Side-chain replacements in a nanobody against a Flavobacterium DUF306 protein

The starting design is a nanobody (VHH) modelled against a DUF306 domain-containing protein from Flavobacterium, where it rests on several strands and their neighboring loops. All structures and changes in binding described here are computational predictions, not experimental observations.

Target sequence: MKKIIAIFSITAIALTGCRSAKATQPMDLLTANVWELSSINGKAVDAASNRNGLPTASFNTELKISGNGGCNTYSGSYNLNEDGGINISQIMSTKMFCEGSIENEYFKELGKVNMAKIYKNKLTLMEGVEERLVFVPKK

Starting design: EVQLVESGGGLVQPGRSLTLSCAASGSISGGYLLGWYRQAPGKQRELVAAIVNGRTSYADSVKGRFTISRDNAKNSIYLQMNSLRPEDTALYYCARERLLPGDQSYWGQGTQVTVSS

A model of the two together, with the target as the first chain:
């Protein structure tokens, strides 16, 4: 009787799974866009109601925020913790007059927020569990 | 890779108390939002209590009645619910979320709380 030795070749399966996640820093997400306000305190905002432009926020790597408040341009400072803690302070703006602007409400809420969430191309600034400002990327 | 299991739900009469517990399979320490959500039939899910960066916060509808806490040694999150009302009837979920980016959230299966006579 001839003995047949069956050699089971174990084909090495090349696992192409890349476990190295990109190191996405919280700052990179926040600074990646000019953010345009889409709602304030659960109320949608739109261009028809904000003819002088929608509020915007831009964050830079030098811990500065800037944009348009709905009438005036503004600048200020921010801090960001890795857990989503955010503080926005020292807001200064130009002093033009715009009837019906939401600018005062926008600046008031901007100074109160303490948490930031970015998910599905939305920036949500919160005070505790309350969503105060929701932004989408400005084209 | 973190599993969350809620317990402590049930049927209770108005004005009574319940404590919900949430056991995590891993650490709940770090830069995460630890939260209790609820969803009543026909309503959107809402965050009712949260701990983030050592601070607690509550929805207005539960403020003064609910208390969130954690025990890091037991990897557990608690919700003490006092003075329960029929409108607190919901499926309650615990969650551990990363906010930046908000793409890593872990949720429990939920525990039912029913407040009825």
């Amino acid at each position: 009787m001839k003995k047949i030795i069956a050699i089971f070749s174990i084909t090495a399966i090349a696992l192409t799974g890349c476990r190295s996640a990109k190191a996405t820093q919280p700052m990179d997400l926040l600074t990646a866009n000019v953010w345009e306000l889409s709602s304030i305190n659960g109320k949608a905002v739109d261009a028809a109601s904000n003819r002088n432009g929608l509020p915007t926020a831009s964050f830079n790597t030098e811990l500065k925020i800037s944009g348009n408040g709905g009438c005036n341009t503004y600048s200020g400072s921010y801090n960001l913790n890795e857990d989503g803690g955010i503080n926005i302070s020292q807001i200064m703006s130009t002093k033009m007059f715009c009837e019906g602007s939401i600018e005062n409400e926008y600046f008031k809420e901007l100074g109160k927020v303490n948490m930031a969430k970015i998910y599905k191309n939305k920036l949500t600034l919160m005070e505790g569990v309350e969503e105060r400002l929701v932004f989408v990327p400005k084209k | 890779e973190v599993q969350l299991v809620e317990s402590g739900g049930g049927l209770v009469q108005p004005g009574r108390s319940l404590t919900l517990s949430c056991a995590a399979s891993g650490s709940i320490s770090g830069g995460y939002l630890l939260g209790w959500y609820r969803q009543a039939p026909g309503k959107q899910r809402e965050l009712v209590a949260a701990i983030v960066n050592g601070r607690t916060s509550y929805a207005d509808s539960v403020k003064g009645r609910f208390t969130i806490s954690r025990d890091n040694a037991k990897n557990s999150i608690y919700l003490q619910m006092n003075s329960l009302r029929p409108e607190d009837t919901a499926l309650y979920y615990c969650a551990r979320e990363r906010l930046l980016p908000g793409d890593q959230s872990y949720w429990g299966q939920g525990t039912q709380v029913t407040v009825s006579s």

Numbering is sequential along each chain and follows no antibody scheme. In CDR3, L99 and G102 form backbone hydrogen bonds with target I118, L100 sits in a largely nonpolar pocket, and E97 makes a salt bridge with target K117. CDR2 meets target D83, M115, G128 and V129. In the framework, L47 rests on target V129, and D60 lies near the like-charged target E130. Each design is compared with the parent sequence, the best one so far, which is initially the starting design.

Design 1. Replacing G with R at position 102 in CDR3 is predicted to diminish binding greatly. The glycine hydrogen-bonds to the backbone of target I118, and with arginine no reliable complex emerges. This close backbone approach may leave little room for a long side chain.

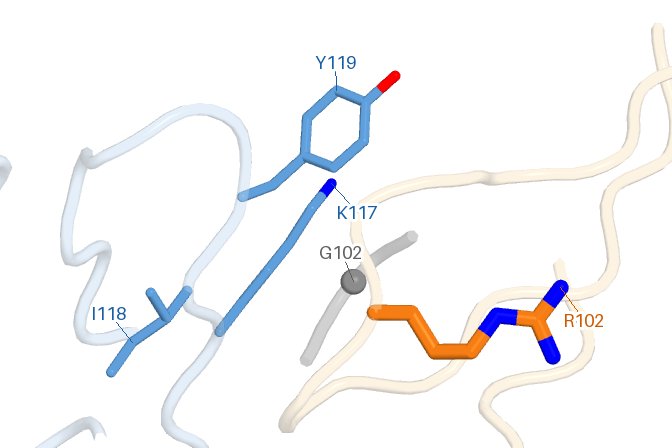
G to R at position 102 beside target K117, I118 and Y119, with the old side chain gray, the new one orange and target residues blue. Each close-up shows one of several predicted models, with close polar atoms joined by dashes; the text follows the consensus of the predictions, so the two can differ.

Design 2. With V to R at position 52 in CDR2, predicted affinity decreases sharply. Valine lies against target M115, whereas the arginine variant cannot be placed with confidence. Losing a compact nonpolar contact may be more than this parent sequence tolerates, but the contacts do not establish a cause.

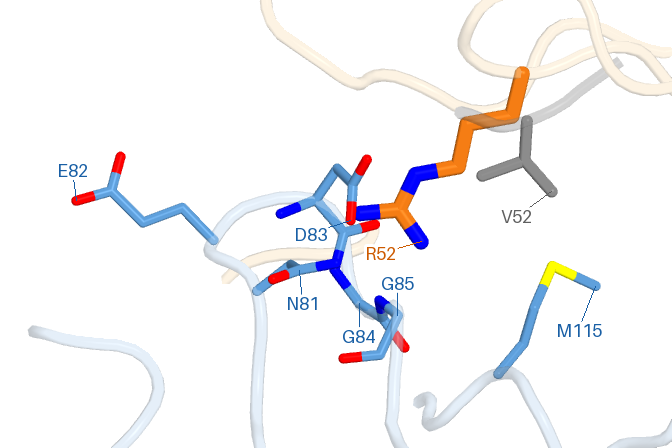
V to R at position 52, laid onto the parent's pose near target E82, D83 and M115.

Design 3. D to I at position 103 in CDR3 is strongly disfavored by the calculation. Aspartate contacts target Y119. Although isoleucine could in principle suit an aromatic neighbor, the variant has no dependable binding mode, and the size of the loss is unexplained.

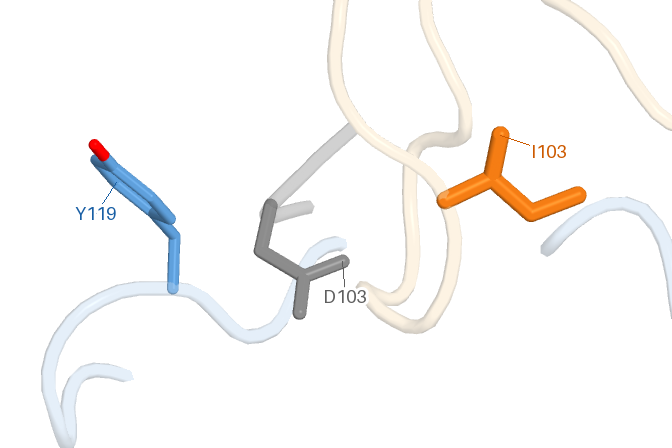
D to I at position 103, laid onto the parent's pose beside target Y119.

Design 4. L to Q at position 100 in CDR3 gives a large predicted loss. Leucine nestles among target P26, L80, G84, A116, K117 and I118. Glutamine yields no well-defined complex, probably because burying its polar amide in this pocket is costly.

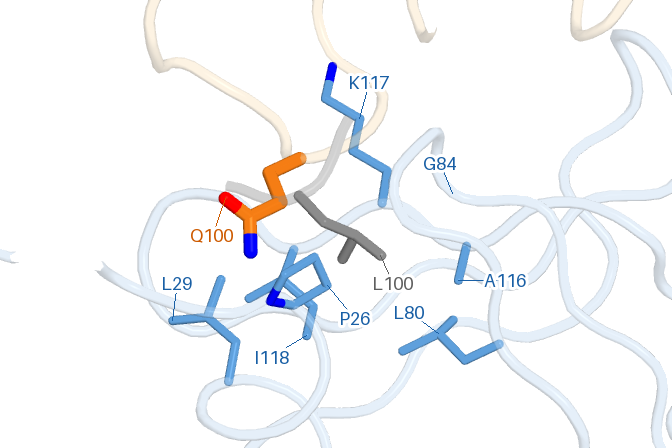
L to Q at position 100, laid onto the parent's pose among target P26, L80, A116 and I118.

Design 5. The design with L to S at position 100 scores far below the parent sequence. Its placement on the target is uncertain. Serine is both small and polar, so it would presumably leave empty much of the space that leucine fills.

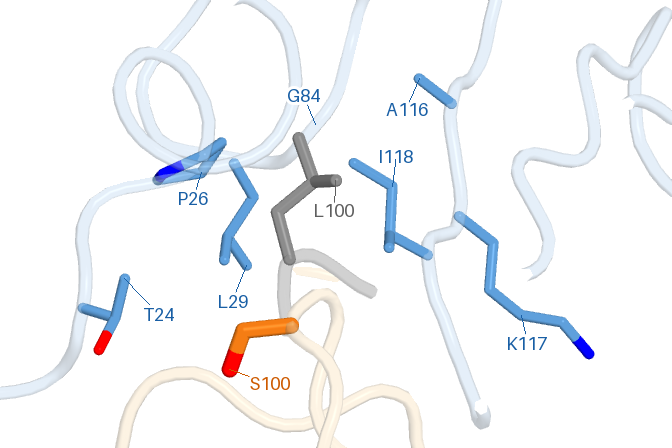
L to S at position 100, with target P26, L29, A116 and I118.

Design 6. Predicted affinity decreases steeply with L to W at position 100. Again the model finds no trustworthy arrangement. Tryptophan is hydrophobic but much bulkier than leucine, which suggests that the pocket restricts size as well as polarity.

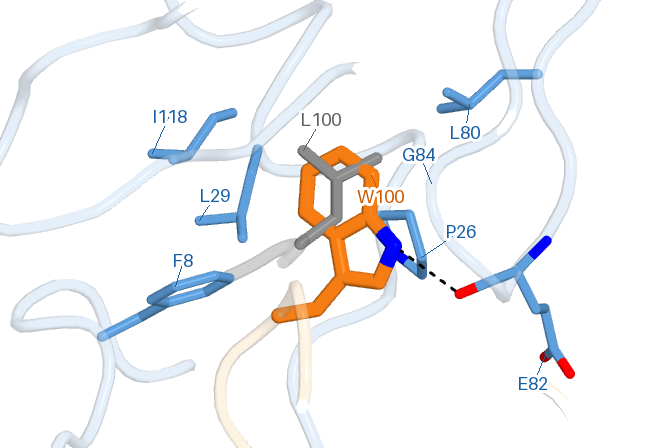
L to W at position 100, with target P26, L29, L80 and I118.

Design 7. L to I at position 100 leaves predicted affinity essentially unchanged. Isoleucine keeps the contacts with target P26, L80, A116, K117 and I118, and trades target G84 for L29. An aliphatic side chain of the same size apparently fills the pocket about as well. The parent sequence retains leucine.

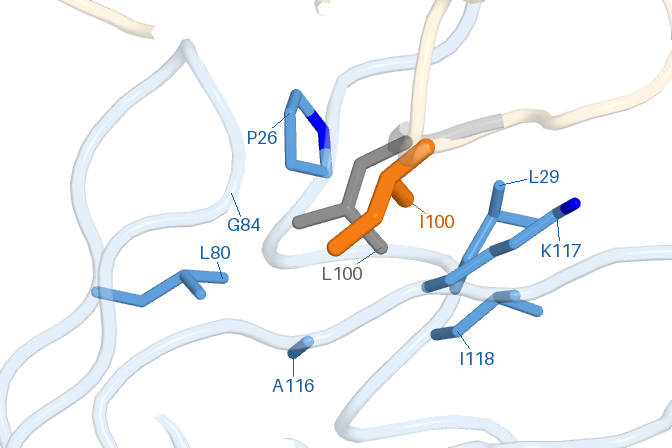
L to I at position 100, with target P26, L29, L80, G84 and I118.

Design 8. Replacing L with V at position 33 in CDR1 is heavily disfavored by the calculation. Leucine only grazes target M115, yet the valine variant has no reliable pose. So light a contact does not explain the result, though leucine may also support the neighboring binder loops.

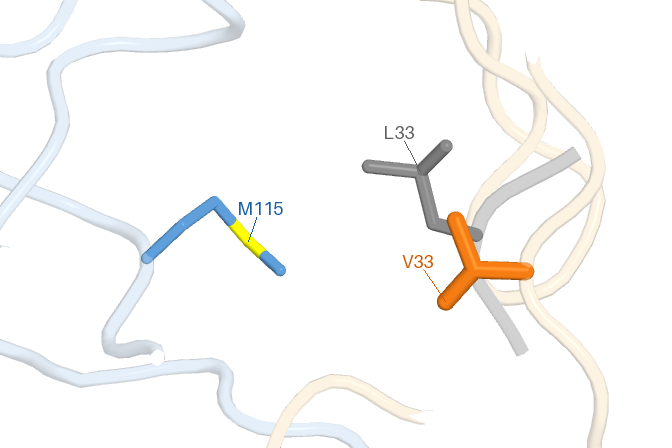
L to V at position 33, beside target M115.

Design 9. P to S at position 101 in CDR3 scores about level with the parent sequence. Proline rests against target L29, which serine only brushes. Elsewhere, binder Y37 gains a hydrogen bond to target K117 and binder D60 a backbone hydrogen bond to target E130, while binder D103 leaves target Y119. These shifts may cancel, and the replacement is not kept.

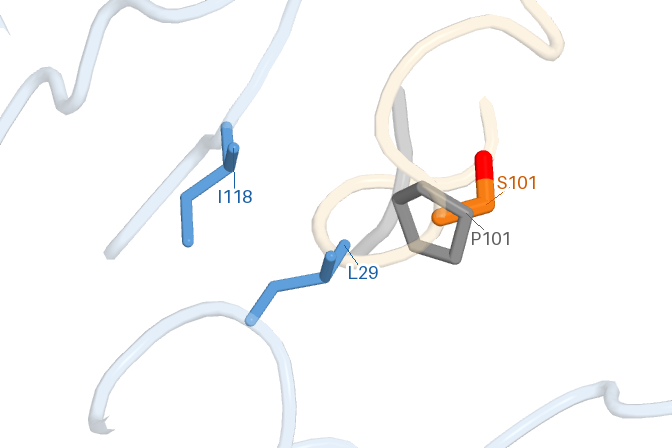
P to S at position 101, with target L29 and I118.

Design 10. P to L at position 101 is predicted to boost binding. Leucine preserves the contact with target L29 and also reaches target T24. Binder Y37 and D60 gain the same hydrogen bonds as in design 9, while binder L100 and D103 lose contact with target K117 and Y119, respectively. Because serine produces those bonds without a net benefit, leucine's wider nonpolar contact is the likelier source of the gain. This design becomes the parent sequence.

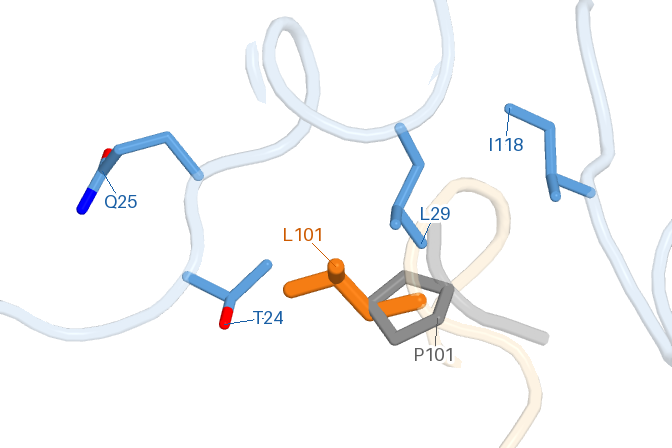
P to L at position 101, with target T24, Q25, L29 and I118.

Design 11. V to R at position 52, now alongside binder L101, gives a large predicted gain. Arginine still lies against target M115 and adds a salt bridge with target D83. Binder L99 also picks up target M115, and binder L101 extends to target Q25 and P26, although binder S57 loses its hydrogen bond to the target V129 backbone. The same replacement is strongly disfavored in design 2, which differs only at position 101. Leucine there may steady the complex enough for the charge pair to form. R52 is carried forward.

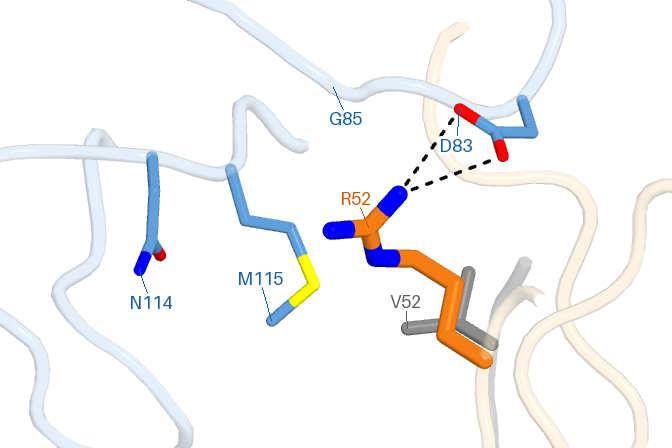
V to R at position 52, with target D83, G85, N114 and M115.

Design 12. With L to F at position 99 in CDR3, predicted affinity decreases greatly. Leucine touches target G84, M115 and K117 and pairs with the backbone of target I118. Phenylalanine gains target A116 and M126 but loses G84 and the backbone hydrogen bond. The ring seems to displace the loop, and added packing between binder R52 and target D83 does not compensate.

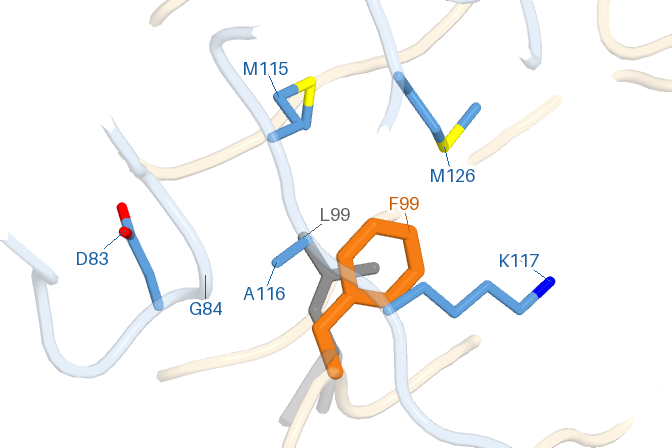
L to F at position 99, with target G84, M115, A116, K117 and M126.

Design 13. L to I at position 99 scores far below the parent sequence. No convincing complex remains to compare with leucine's contacts. Isoleucine has the same volume but branches next to the backbone, which may disturb the pairing with target I118.

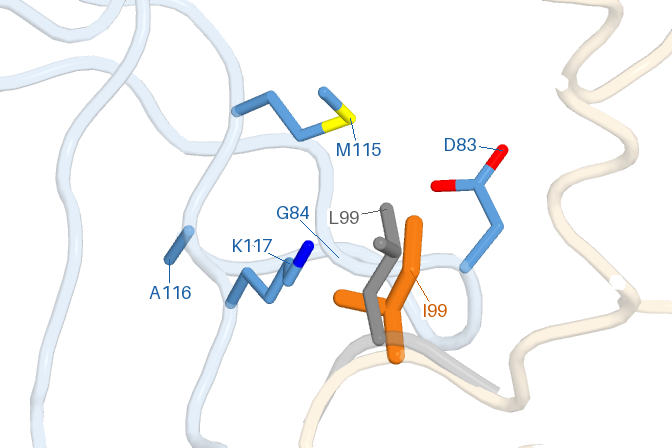
L to I at position 99, with target G84, M115, A116 and K117.

Design 14. Replacing A with F at position 50 in CDR2 is favored by the calculation. Alanine scarcely reaches target V129, whereas phenylalanine covers target M115, G128 and V129, apparently filling a gap over a nonpolar patch. Binder S57 loses contact with target G128, and binder D60 is no longer close to target E130, which may ease charge repulsion. F50 joins the parent sequence.

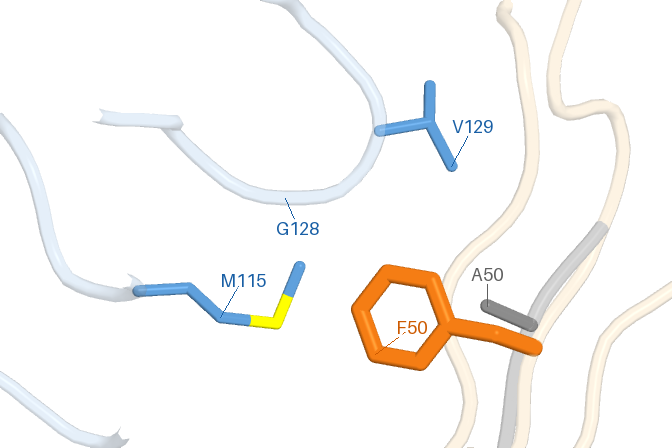
A to F at position 50, with target M115, G128 and V129.

Design 15. L to S at position 101 is predicted to diminish binding. Leucine spans target T24, Q25, P26 and L29, while serine makes only a glancing contact with L29. Binder G102 also loses its backbone hydrogen bond with target I118. A new hydrogen bond from binder N53 to target D83 and a contact between binder S105 and target Y119 appear insufficient to offset this, and leucine stays.

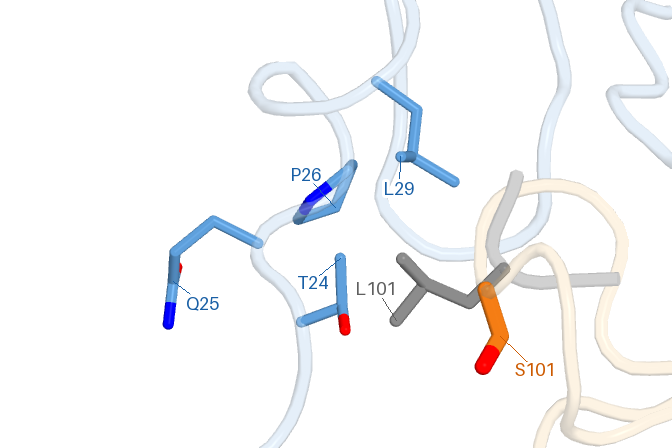
L to S at position 101, with target T24, Q25, P26 and L29.

Design 16. L to W at position 99 brings a large predicted loss. Like phenylalanine, tryptophan exchanges target G84 for A116 and M126, but it keeps the backbone bond with target I118, so that bond alone cannot account for the preference for leucine. The salt bridge from binder E97 to target K117 disappears, as do the contacts of binder L33 with target M115 and binder L101 with target L29. The large ring probably unseats the surrounding interface.

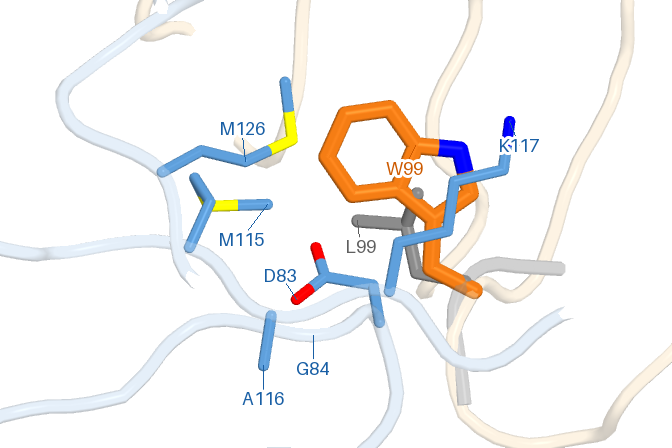
L to W at position 99, with target G84, M115, A116, K117 and M126.

The best design overall is design 14, which combines A to F at position 50, V to R at position 52 and P to L at position 101. It scores far above the starting design, and its interface is predicted with confidence.

Final design: EVQLVESGGGLVQPGRSLTLSCAASGSISGGYLLGWYRQAPGKQRELVAFIRNGRTSYADSVKGRFTISRDNAKNSIYLQMNSLRPEDTALYYCARERLLLGDQSYWGQGTQVTVSS

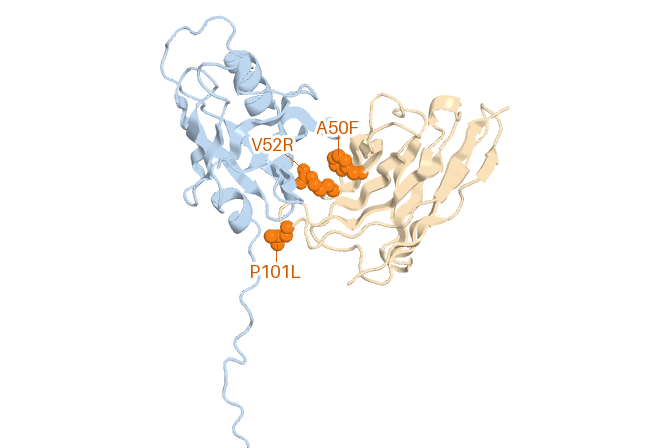
The whole final complex, with the target pale blue, the binder pale orange and the side chains that differ from the start as orange spheres.

The predictions favor a binder whose CDR3 pairs with the backbone of target I118 through L99 and G102, with E97 and Y37 engaging target K117. Binder position 99 is best served by leucine, position 100 by leucine or isoleucine in the nonpolar pocket, and position 101 by a leucine that reaches target T24 to P26 and L29. In CDR2, they favor phenylalanine at 50 over target M115, G128 and V129, and arginine at 52 against target D83, the latter only once L101 is present. On the binder, they argue against aromatic rings or isoleucine at 99, polar or oversized residues at 100, serine in place of leucine at 101, arginine at 102, isoleucine at 103 and valine at 33.